# Mutations at the interface between a nanobody and an XRE family regulator

The target was an XRE family transcriptional regulator from Muribaculaceae, or possibly one domain of it.

Target sequence: MDICDRINAIIQHENMNVSSFARHIGVGDQTVRGVVVMRRNKPGYDFLLKVVRAFDWLDTDWLITGEGNMVRSLKQQPDAAPVTDQVDALLTIIREKDERIEQLIRENTLLRHNP

Starting nanobody, numbered sequentially along the chain: QVQLQESGGGLVQPGGSLRLSCAASGSFSDSNDMGWYRQVPGKERELVATITSSGSTNFADSARGRFTISRGNAKNTVYLQMNNLKPEDTAVYYCWSDDRRSNDDDTWGQGTQVTVSS

The predicted pose of the binder on its target:
């Protein structure tokens, strides 16, 4: 399953068509068709960024790598073992990403203040 | 038929805030996407914000971080909270809805003027 297949899976999950998907993520219809229908173009960084921003349930690692699940796994699943270890690992990753984001925001603010 | 009614526009100083409301009436479905476009005279309408039937939101880059979009409990009303307004935000703001049960074009409101001027 390539990245174009994964983008199609997002569209199907939201029960969208190409036009509604293109509007929601903020790209042109023909750009989306070039990726998911004609498959002439692999999605670039700007395309993928718009997809990730548009769907808060979307697992970014799955979109990029194809590994894991399309929908973020933040549910409590008492029958799934060992859920606690998986949750702790995800929380650690989230905290690390949050700290990195805060660092980049501070650096960006300082650069704008002192161009 | 779906009809959209905007309200909440007006004149505000730079850095100010406005809240736009849009109420849908008629044959409105919970499965419709909704959102806001804006138009400066002589330019094409541009997307500002969307909210899907599942509740996912998105924004144009010019609005991201300053605007928020939400839906009322009955899902027939959408709100656009606009903070830290800039003169570049001056436009007519149109509420929009996609009626997927019909082959017709999107539904649009009449527009509400937002003016940001010192």
């Amino acid at each position: 399953m390539d990245i174009c297949d994964r983008i199609n899976a997002i569209i199907q999950h939201e029960n969208m068509n190409v036009s509604s998907f293109a509007r929601h993520i903020g790209v042109g219809d023909q750009t989306v068709r070039g990726v998911v229908v004609m498959r002439r173009n692999k999605p670039g960084y700007d395309f993928l960024l718009k997809v990730v921003r548009a769907f808060d349930w979307l697992d970014t690692d799955w979109l990029i790598t194809g590994e894991g699940n399309m929908v973020r796994s933040l549910k409590q699943q008492p029958d799934a073992a060992p859920v606690t270890d998986q949750v702790d690992a995800l929380l650690t990753i989230i905290r690390e990403k949050d700290e990195r984001i805060e660092q980049l925001i501070r650096e960006n603010t300082l650069l704008r203040h002192n161009p | 038929q779906v009809q959209l009614q905007e309200s909440g526009g007006g004149l505000v100083q730079p850095g100010g805030s406005l809240r736009l409301s849009c109420a849908a009436s008629g044959s409105f479905s919970d499965s419709n996407d909704m959102g806001w476009y804006r138009q400066v005279p002589g330019k094409e309408r541009e997307l500002v914000a969307t909210i899907t039937s599942s509740g996912s939101t998105n924004f144009a880059d010019s609005a991201r971080g300053r605007f928020t979009i939400s839906r009322g409990n009955a899902k027939n009303t959408v709100y656009l909270q606009m903070n830290n307004l800039k003169p570049e935000d001056t436009a007519v703001y149109y509420c929009w809805s996609d009626d997927r049960r019909s082959n017709d074009d999107d539904t649009w409101g009449q527009g509400t003027q937002v003016t940001v001027s010192s």

Every structure and every effect on binding described here came from computation, and none was measured experimentally.

## CDR2 and CDR3 around the target's His24 and Arg23

The first trial introduced Thr52Asn and Trp96Phe into the starting nanobody, which served as the initial template. Thr52, in CDR2, lay against the target's His24, while Trp96, in CDR3, rested on the target's Arg23. The pair was predicted to weaken binding severely, and no reliable binding mode emerged. Phenylalanine offers arginine a smaller aromatic face than tryptophan does, but either mutation could have been responsible.

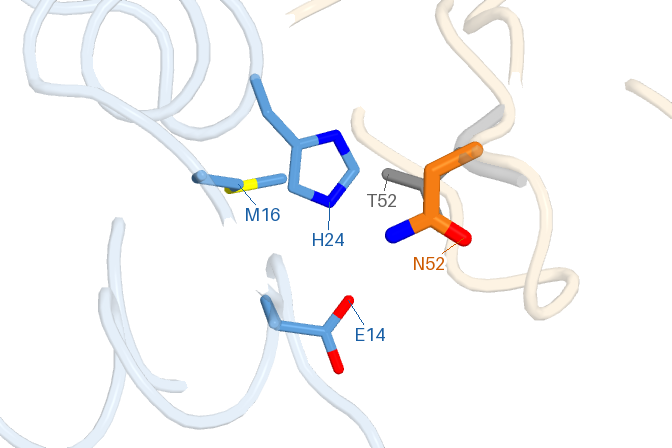
Thr52Asn overlaid on the template's pose near target Glu14, Met16 and His24, with the old side chain in gray, the new one in orange and target residues in blue. Each close-up shows one of several predicted models, with close polar atoms joined by dashes; the text follows the consensus of the predictions, so the two can differ.

Thr50Glu and Ser54Tyr each replaced a small hydroxyl side chain in CDR2. Thr50 had hydrogen-bonded to the target's His24, and Ser54 to its Glu14. This variant underperformed badly in silico and could not be placed on the target with confidence. The larger side chains may have been unable to fit where the short ones had made their bonds.

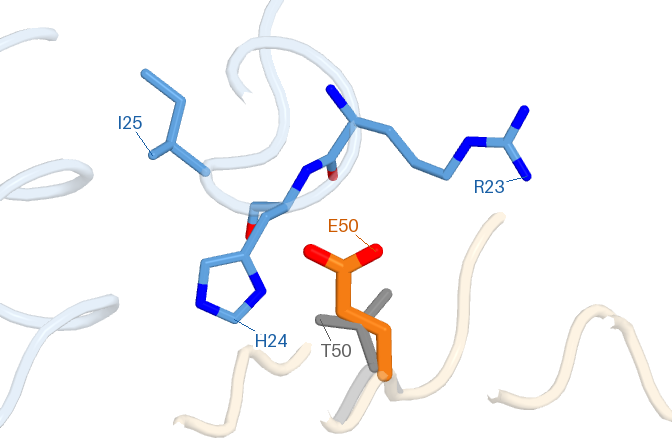
Thr50Glu on the template's pose, with target Arg23, His24 and Ile25.

The next trial combined Ser56Tyr in CDR2 with Arg100Phe in CDR3. Ser56 grazed the target's His24 and the stretch from Ala54 to Trp57, while Arg100 leaned on the target's Met16 and Ser20. Predicted binding fell sharply, leaving no dependable model of the complex. A ring may have crowded position 56, although Arg100Phe also removed a charge and a flexible chain.

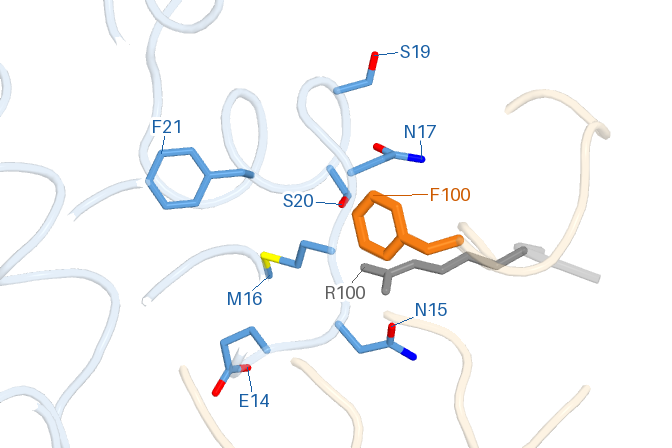
Arg100Phe on the template's pose, among target residues including Asn15, Met16 and Ser20.

Thr52Lys was then tested with Thr57Tyr, also in CDR2. Thr52 packed against the target's His24, whereas Thr57 only brushed His24, Arg53 and Ala54 of the target. The variant fell far behind the template in silico, and its placement was uncertain. Two enlargements in one loop may have kept it from settling against the histidine.

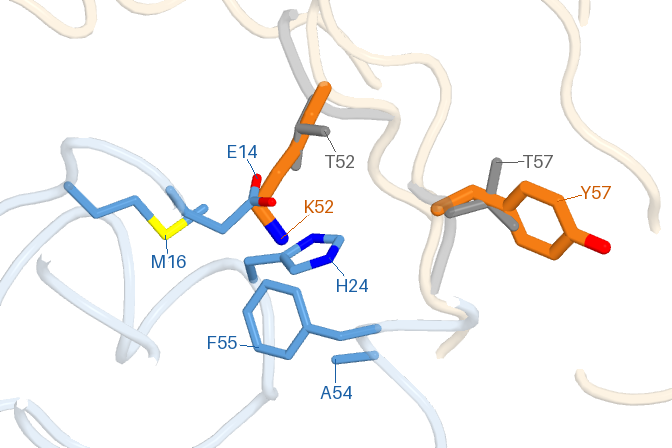
Thr52Lys and Thr57Tyr on the template's pose, near target Glu14, His24 and Ala54.

Thr50Ser and Asp106Glu altered the nanobody's hydrogen-bond partner for target His24 and its CDR3 salt-bridge partner for target Arg23. Predicted binding was essentially unchanged, and the template was retained. Ser50 kept the hydrogen bond and Glu106 the salt bridge, and each also packed against its partner. In the framework, Tyr37 gained packing and a hydrogen bond to the backbone of target Arg23, and Leu47 met target Gly26. Preserving the hydroxyl and the negative charge probably explained the tolerance, though the added contacts brought no net benefit.

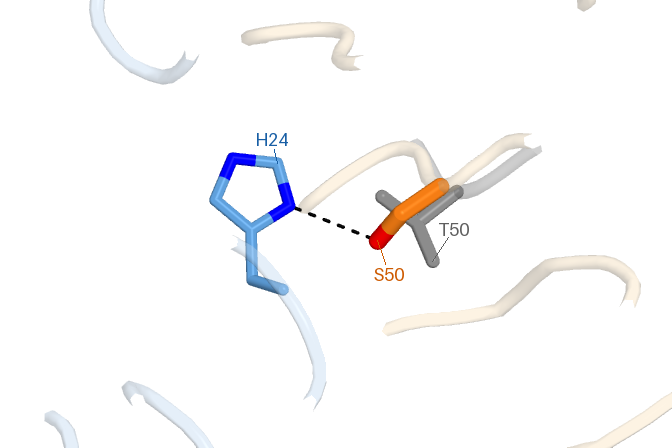
Thr50Ser beside target His24.

Ser56Ala, made alone, removed a hydroxyl from a residue in light contact with the target's His24 and Ala54 to Trp57. The mutation was predicted to weaken binding. Ala56 still grazed His24 and Ala54 but no longer reached Phe55, Asp56 or Trp57 of the target. Elsewhere, the nanobody's Asp33 gained a hydrogen bond to target Ser20, and its Tyr37 again engaged target Arg23. The loss despite these gains suggested that the hydroxyl mattered more than its faint contacts implied.

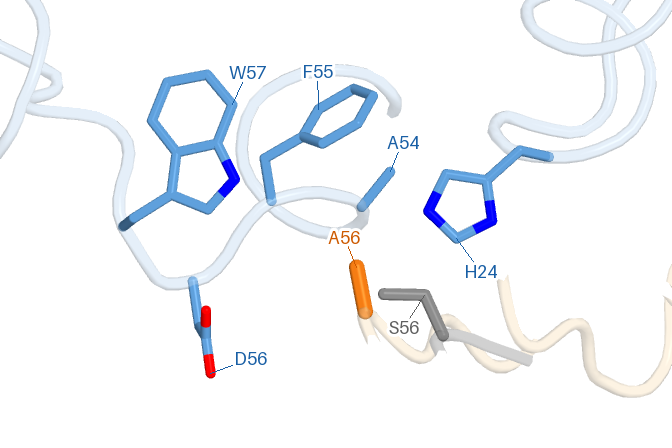
Ser56Ala with target His24 and Ala54 to Trp57.

Thr52Asp and Thr57Phe returned to the two CDR2 threonines, the first resting on target His24 and the second skimming it along with target Arg53 and Ala54. A large loss of binding was predicted, with no credible arrangement of the two proteins. Aspartate may have been repelled by the target's nearby Glu14, or the ring at position 57 may have been poorly accommodated.

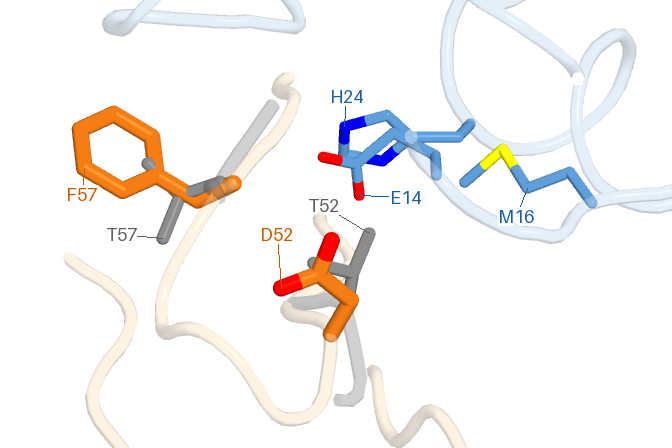
Thr52Asp and Thr57Phe on the template's pose, with target Glu14, Met16 and His24.

Asn58Asp was paired with Trp96Tyr. Asn58, in CDR2, hydrogen-bonded to the backbone of target His24 and packed against target Ala54, while Trp96 covered target Arg23. The pair underperformed by a wide margin in silico and gave no trustworthy complex. Aspartate lacks the amide group that can donate a hydrogen bond to a backbone carbonyl, and tyrosine has a smaller ring system than tryptophan. Either difference could have mattered.

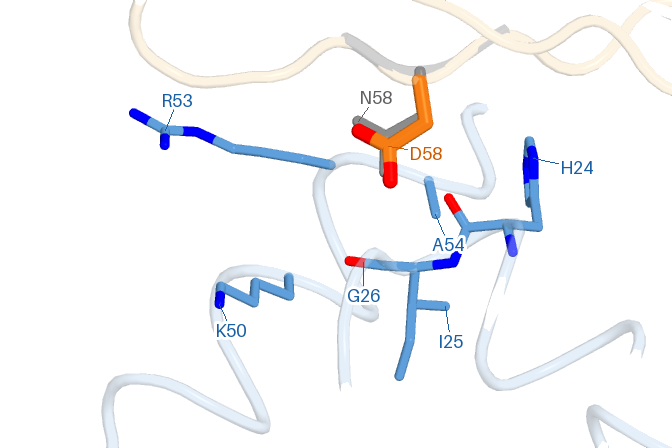
Asn58Asp on the template's pose, near target His24, Arg53 and Ala54.

## CDR2 between the target's Glu14 and Ala54

Thr52Ser removed a methyl group from the residue lying on target His24. It was accompanied by Asp105Asn, at a CDR3 position with no persistent target contact. This variant outperformed the template in silico and replaced it. Ser52 now hydrogen-bonded to target Glu14, while Asn105 only grazed target Ser19. The contacts of framework Tyr37 and Leu47 with target Arg23 and Gly26 reappeared, and the nanobody's Arg64 stopped packing against the like-charged target Arg53. An unbranched serine may have turned its hydroxyl toward the glutamate more easily, but the charge removed at position 105 could also have contributed.

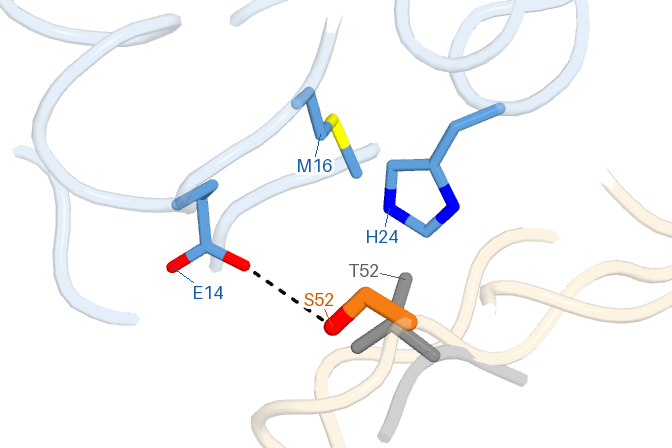
Thr52Ser with target Glu14, Met16 and His24.

On this template, Asn58Glu was combined with Arg100Met. Asn58 still held the backbone of target His24 and touched target Ala54, and Arg100 now hydrogen-bonded to the backbone of target Asn15. Binding was predicted to weaken greatly, and no convincing pose was found. Both mutations removed side-chain hydrogen-bond donors, so two links to the target's backbone were probably lost together.

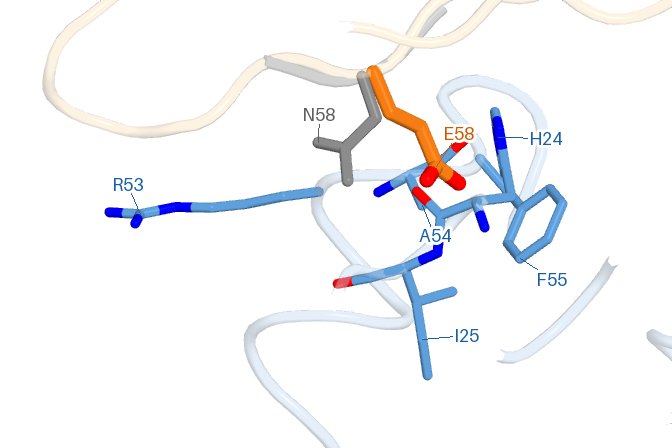
Asn58Glu on the template's pose, near target His24, Arg53 and Ala54.

Ser52Val and Asn58Phe placed hydrophobic groups at the positions bonded to target Glu14 and the target His24 backbone. In silico, the variant underperformed heavily and had no well-defined position on the target. Neither new side chain can make a conventional hydrogen bond, and any added nonpolar packing apparently failed to compensate.

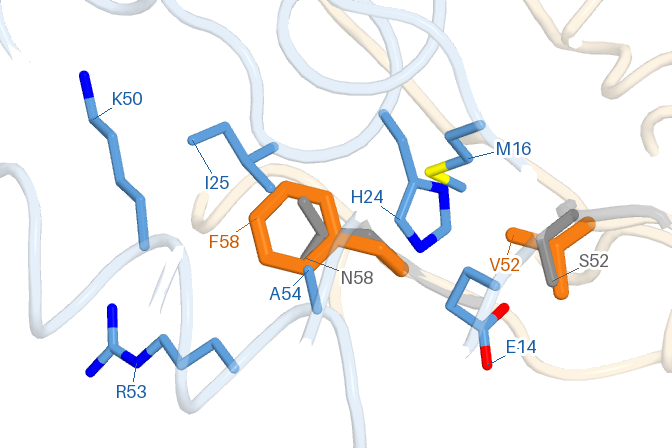
Ser52Val and Asn58Phe on the template's pose, with target residues including Glu14, His24 and Ala54.

Ile51Leu changed the branching of a single CDR2 residue that made only marginal contact with target His24. It was predicted to strengthen binding and was carried forward. Leu51 touched the histidine just as lightly, so the contacts did not explain the gain. An indirect effect on the shape of the loop was possible.

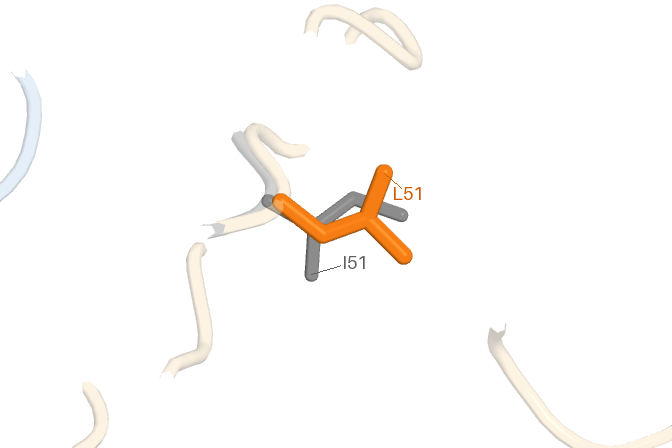
Ile51Leu, with no target residue close enough to be drawn.

Thr50Tyr and Ser53Arg enlarged two CDR2 residues. Thr50 by now packed against target His24 and hydrogen-bonded to both its side chain and its backbone, whereas Ser53 skimmed target Glu14. The variant fared far worse than the template in silico, with no reliable set of contacts. Tyrosine carries its hydroxyl much farther out than threonine and may have pushed the histidine away, though a contribution from Arg53 on the nanobody could not be excluded.

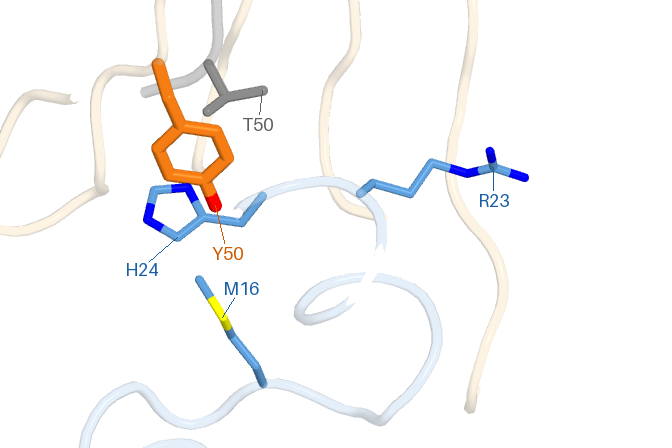
Thr50Tyr with target Met16, Arg23 and His24.

## The CDR loops around the target's Glu14 to Ser20

Asn32Arg changed a CDR1 residue with no lasting target contact, and Ser54Ala removed a hydroxyl that bonded to target Glu14. Together they were predicted to strengthen binding, and the variant became the template. Arg32 made no stable contact and Ala54 only brushed Glu14, but the nanobody's Ser56 gained a hydrogen bond to that glutamate. Its Asp33 packed against target Ser20 as its Asp98 lost that contact, and its Arg100 released the backbone of target Asn15. Ser56 thus appeared to take over from Ser54, although the gain could not be assigned to either mutation alone.

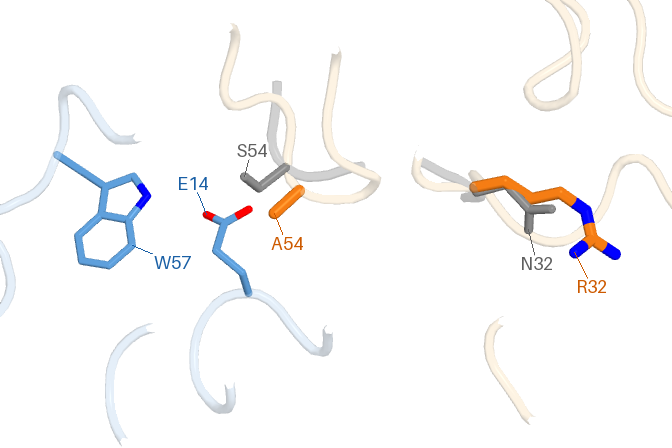
Ser54Ala and Asn32Arg, with target Glu14 and Trp57.

Ser52Arg was tested with Asp106Glu. Ser52 hydrogen-bonded to target Glu14, and Asp106 combined packing and a salt bridge at target Arg23 with a hydrogen bond to target Ser19. The pair was predicted to weaken binding substantially, and the nanobody shifted on the target. Arg52 formed a salt bridge with Glu14, bonded to its backbone and packed against target Glu14, Met16 and His24. Glu106 kept its hold on Arg23 but lost Ser19. The nanobody's Asp98 gained a salt bridge to Arg23, yet its Asp33 lost all contact with target Met16 and Ser20, and its Arg64 again pressed against target Arg53. Since Glu106 had been tolerated in an earlier pair, the long arginine was the likelier cause, perhaps making its contacts at the expense of the wider fit.

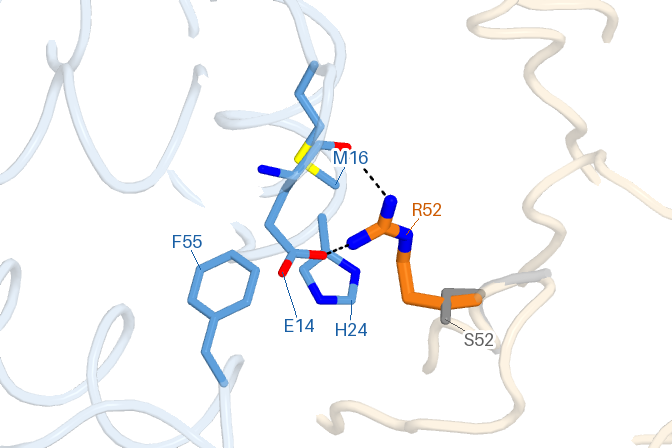
Ser52Arg with the old binder overlaid on the new pose, near target Glu14, Met16, His24 and Phe55.

Arg100Lys, made alone, exchanged one positive side chain for another at a CDR3 position that now only grazed target Asn15. It made no appreciable difference in silico, so the template stood. Lys100 had no persistent target contact, suggesting that the guanidinium group contributed little by this stage.

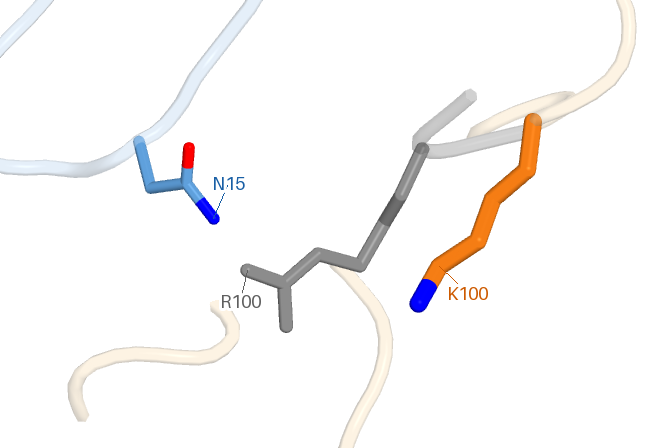
Arg100Lys near target Asn15.

Ser56Thr and Asn58Ala altered two well-connected CDR2 residues. Ser56 hydrogen-bonded to target Glu14 and Trp57 and packed against target Phe55, while Asn58 retained its contacts with the target's His24 backbone and Ala54. Predicted binding dropped steeply, and the complex could not be modelled with confidence. Alanine could not supply the asparagine's hydrogen bond, and threonine's extra methyl may have hindered the close approach of position 56.

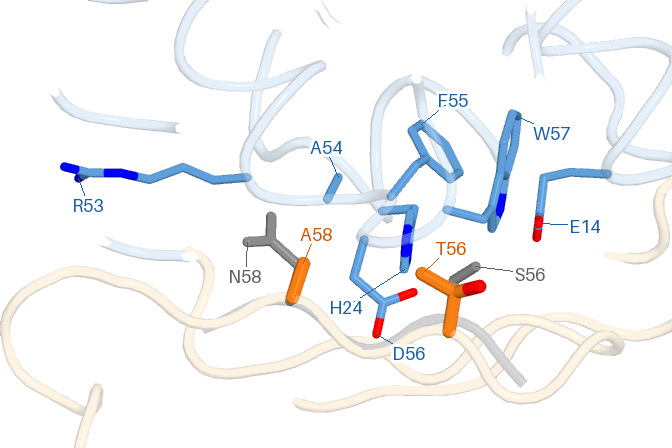
Ser56Thr and Asn58Ala on the template's pose, near target Glu14, His24 and Arg53 to Trp57.

## The resulting interface

The best design carried Asn32Arg, Ile51Leu, Thr52Ser, Ser54Ala and Asp105Asn. It far outperformed the starting nanobody in silico, and its interface was predicted with confidence.

Final sequence: QVQLQESGGGLVQPGGSLRLSCAASGSFSDSRDMGWYRQVPGKERELVATLSSAGSTNFADSARGRFTISRGNAKNTVYLQMNNLKPEDTAVYYCWSDDRRSNDNDTWGQGTQVTVSS

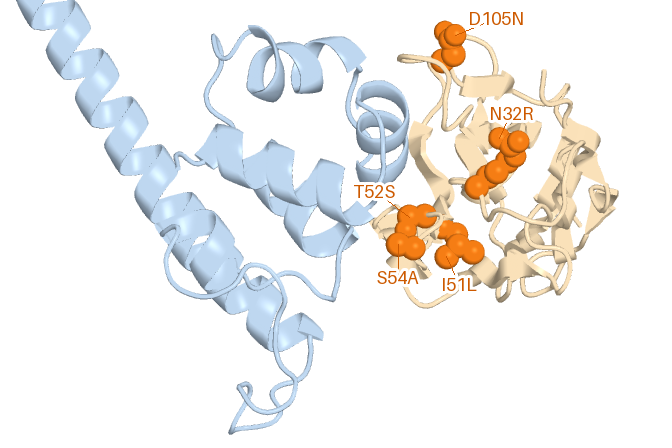
The final complex, with the target in pale blue, the binder in pale orange and the side chains that differ from the start as orange spheres.

The predictions favored short polar side chains in CDR2, facing the target's Glu14 and His24. Threonine at nanobody position 50 bonded to His24, and serine appeared to be tolerated there. Serines at 52 and 56 shared Glu14, with Ser56 also reaching target Phe55 and Trp57, and asparagine at 58 held the His24 backbone. Leucine was preferred at 51, and position 54 could do without its hydroxyl.

The target's Arg23 formed a second center, favoring aromatic packing from the nanobody's Tyr37, Trp96 and Trp108 and a carboxylate at position 106. Around the edges, the nanobody's Asp33 engaged target Met16 and Ser20, its Leu47 covered target Gly26, and its Ser102 bonded through the backbone to target Asn17. Its Asp61 and Asp104 formed salt bridges with target Arg53 and Arg33, respectively. Of these residues, only Trp96 and Asp106 were probed by mutation.

The predictions argued against removing the hydroxyl at nanobody position 56, adding bulk or charge to CDR2, and replacing Asn58 or Trp96. Only the first was shown by a single mutation, so the others remained inferences from pairs. Overall, the models favored a compact loop with well-placed hydrogen bonds over longer side chains that added contacts or salt bridges.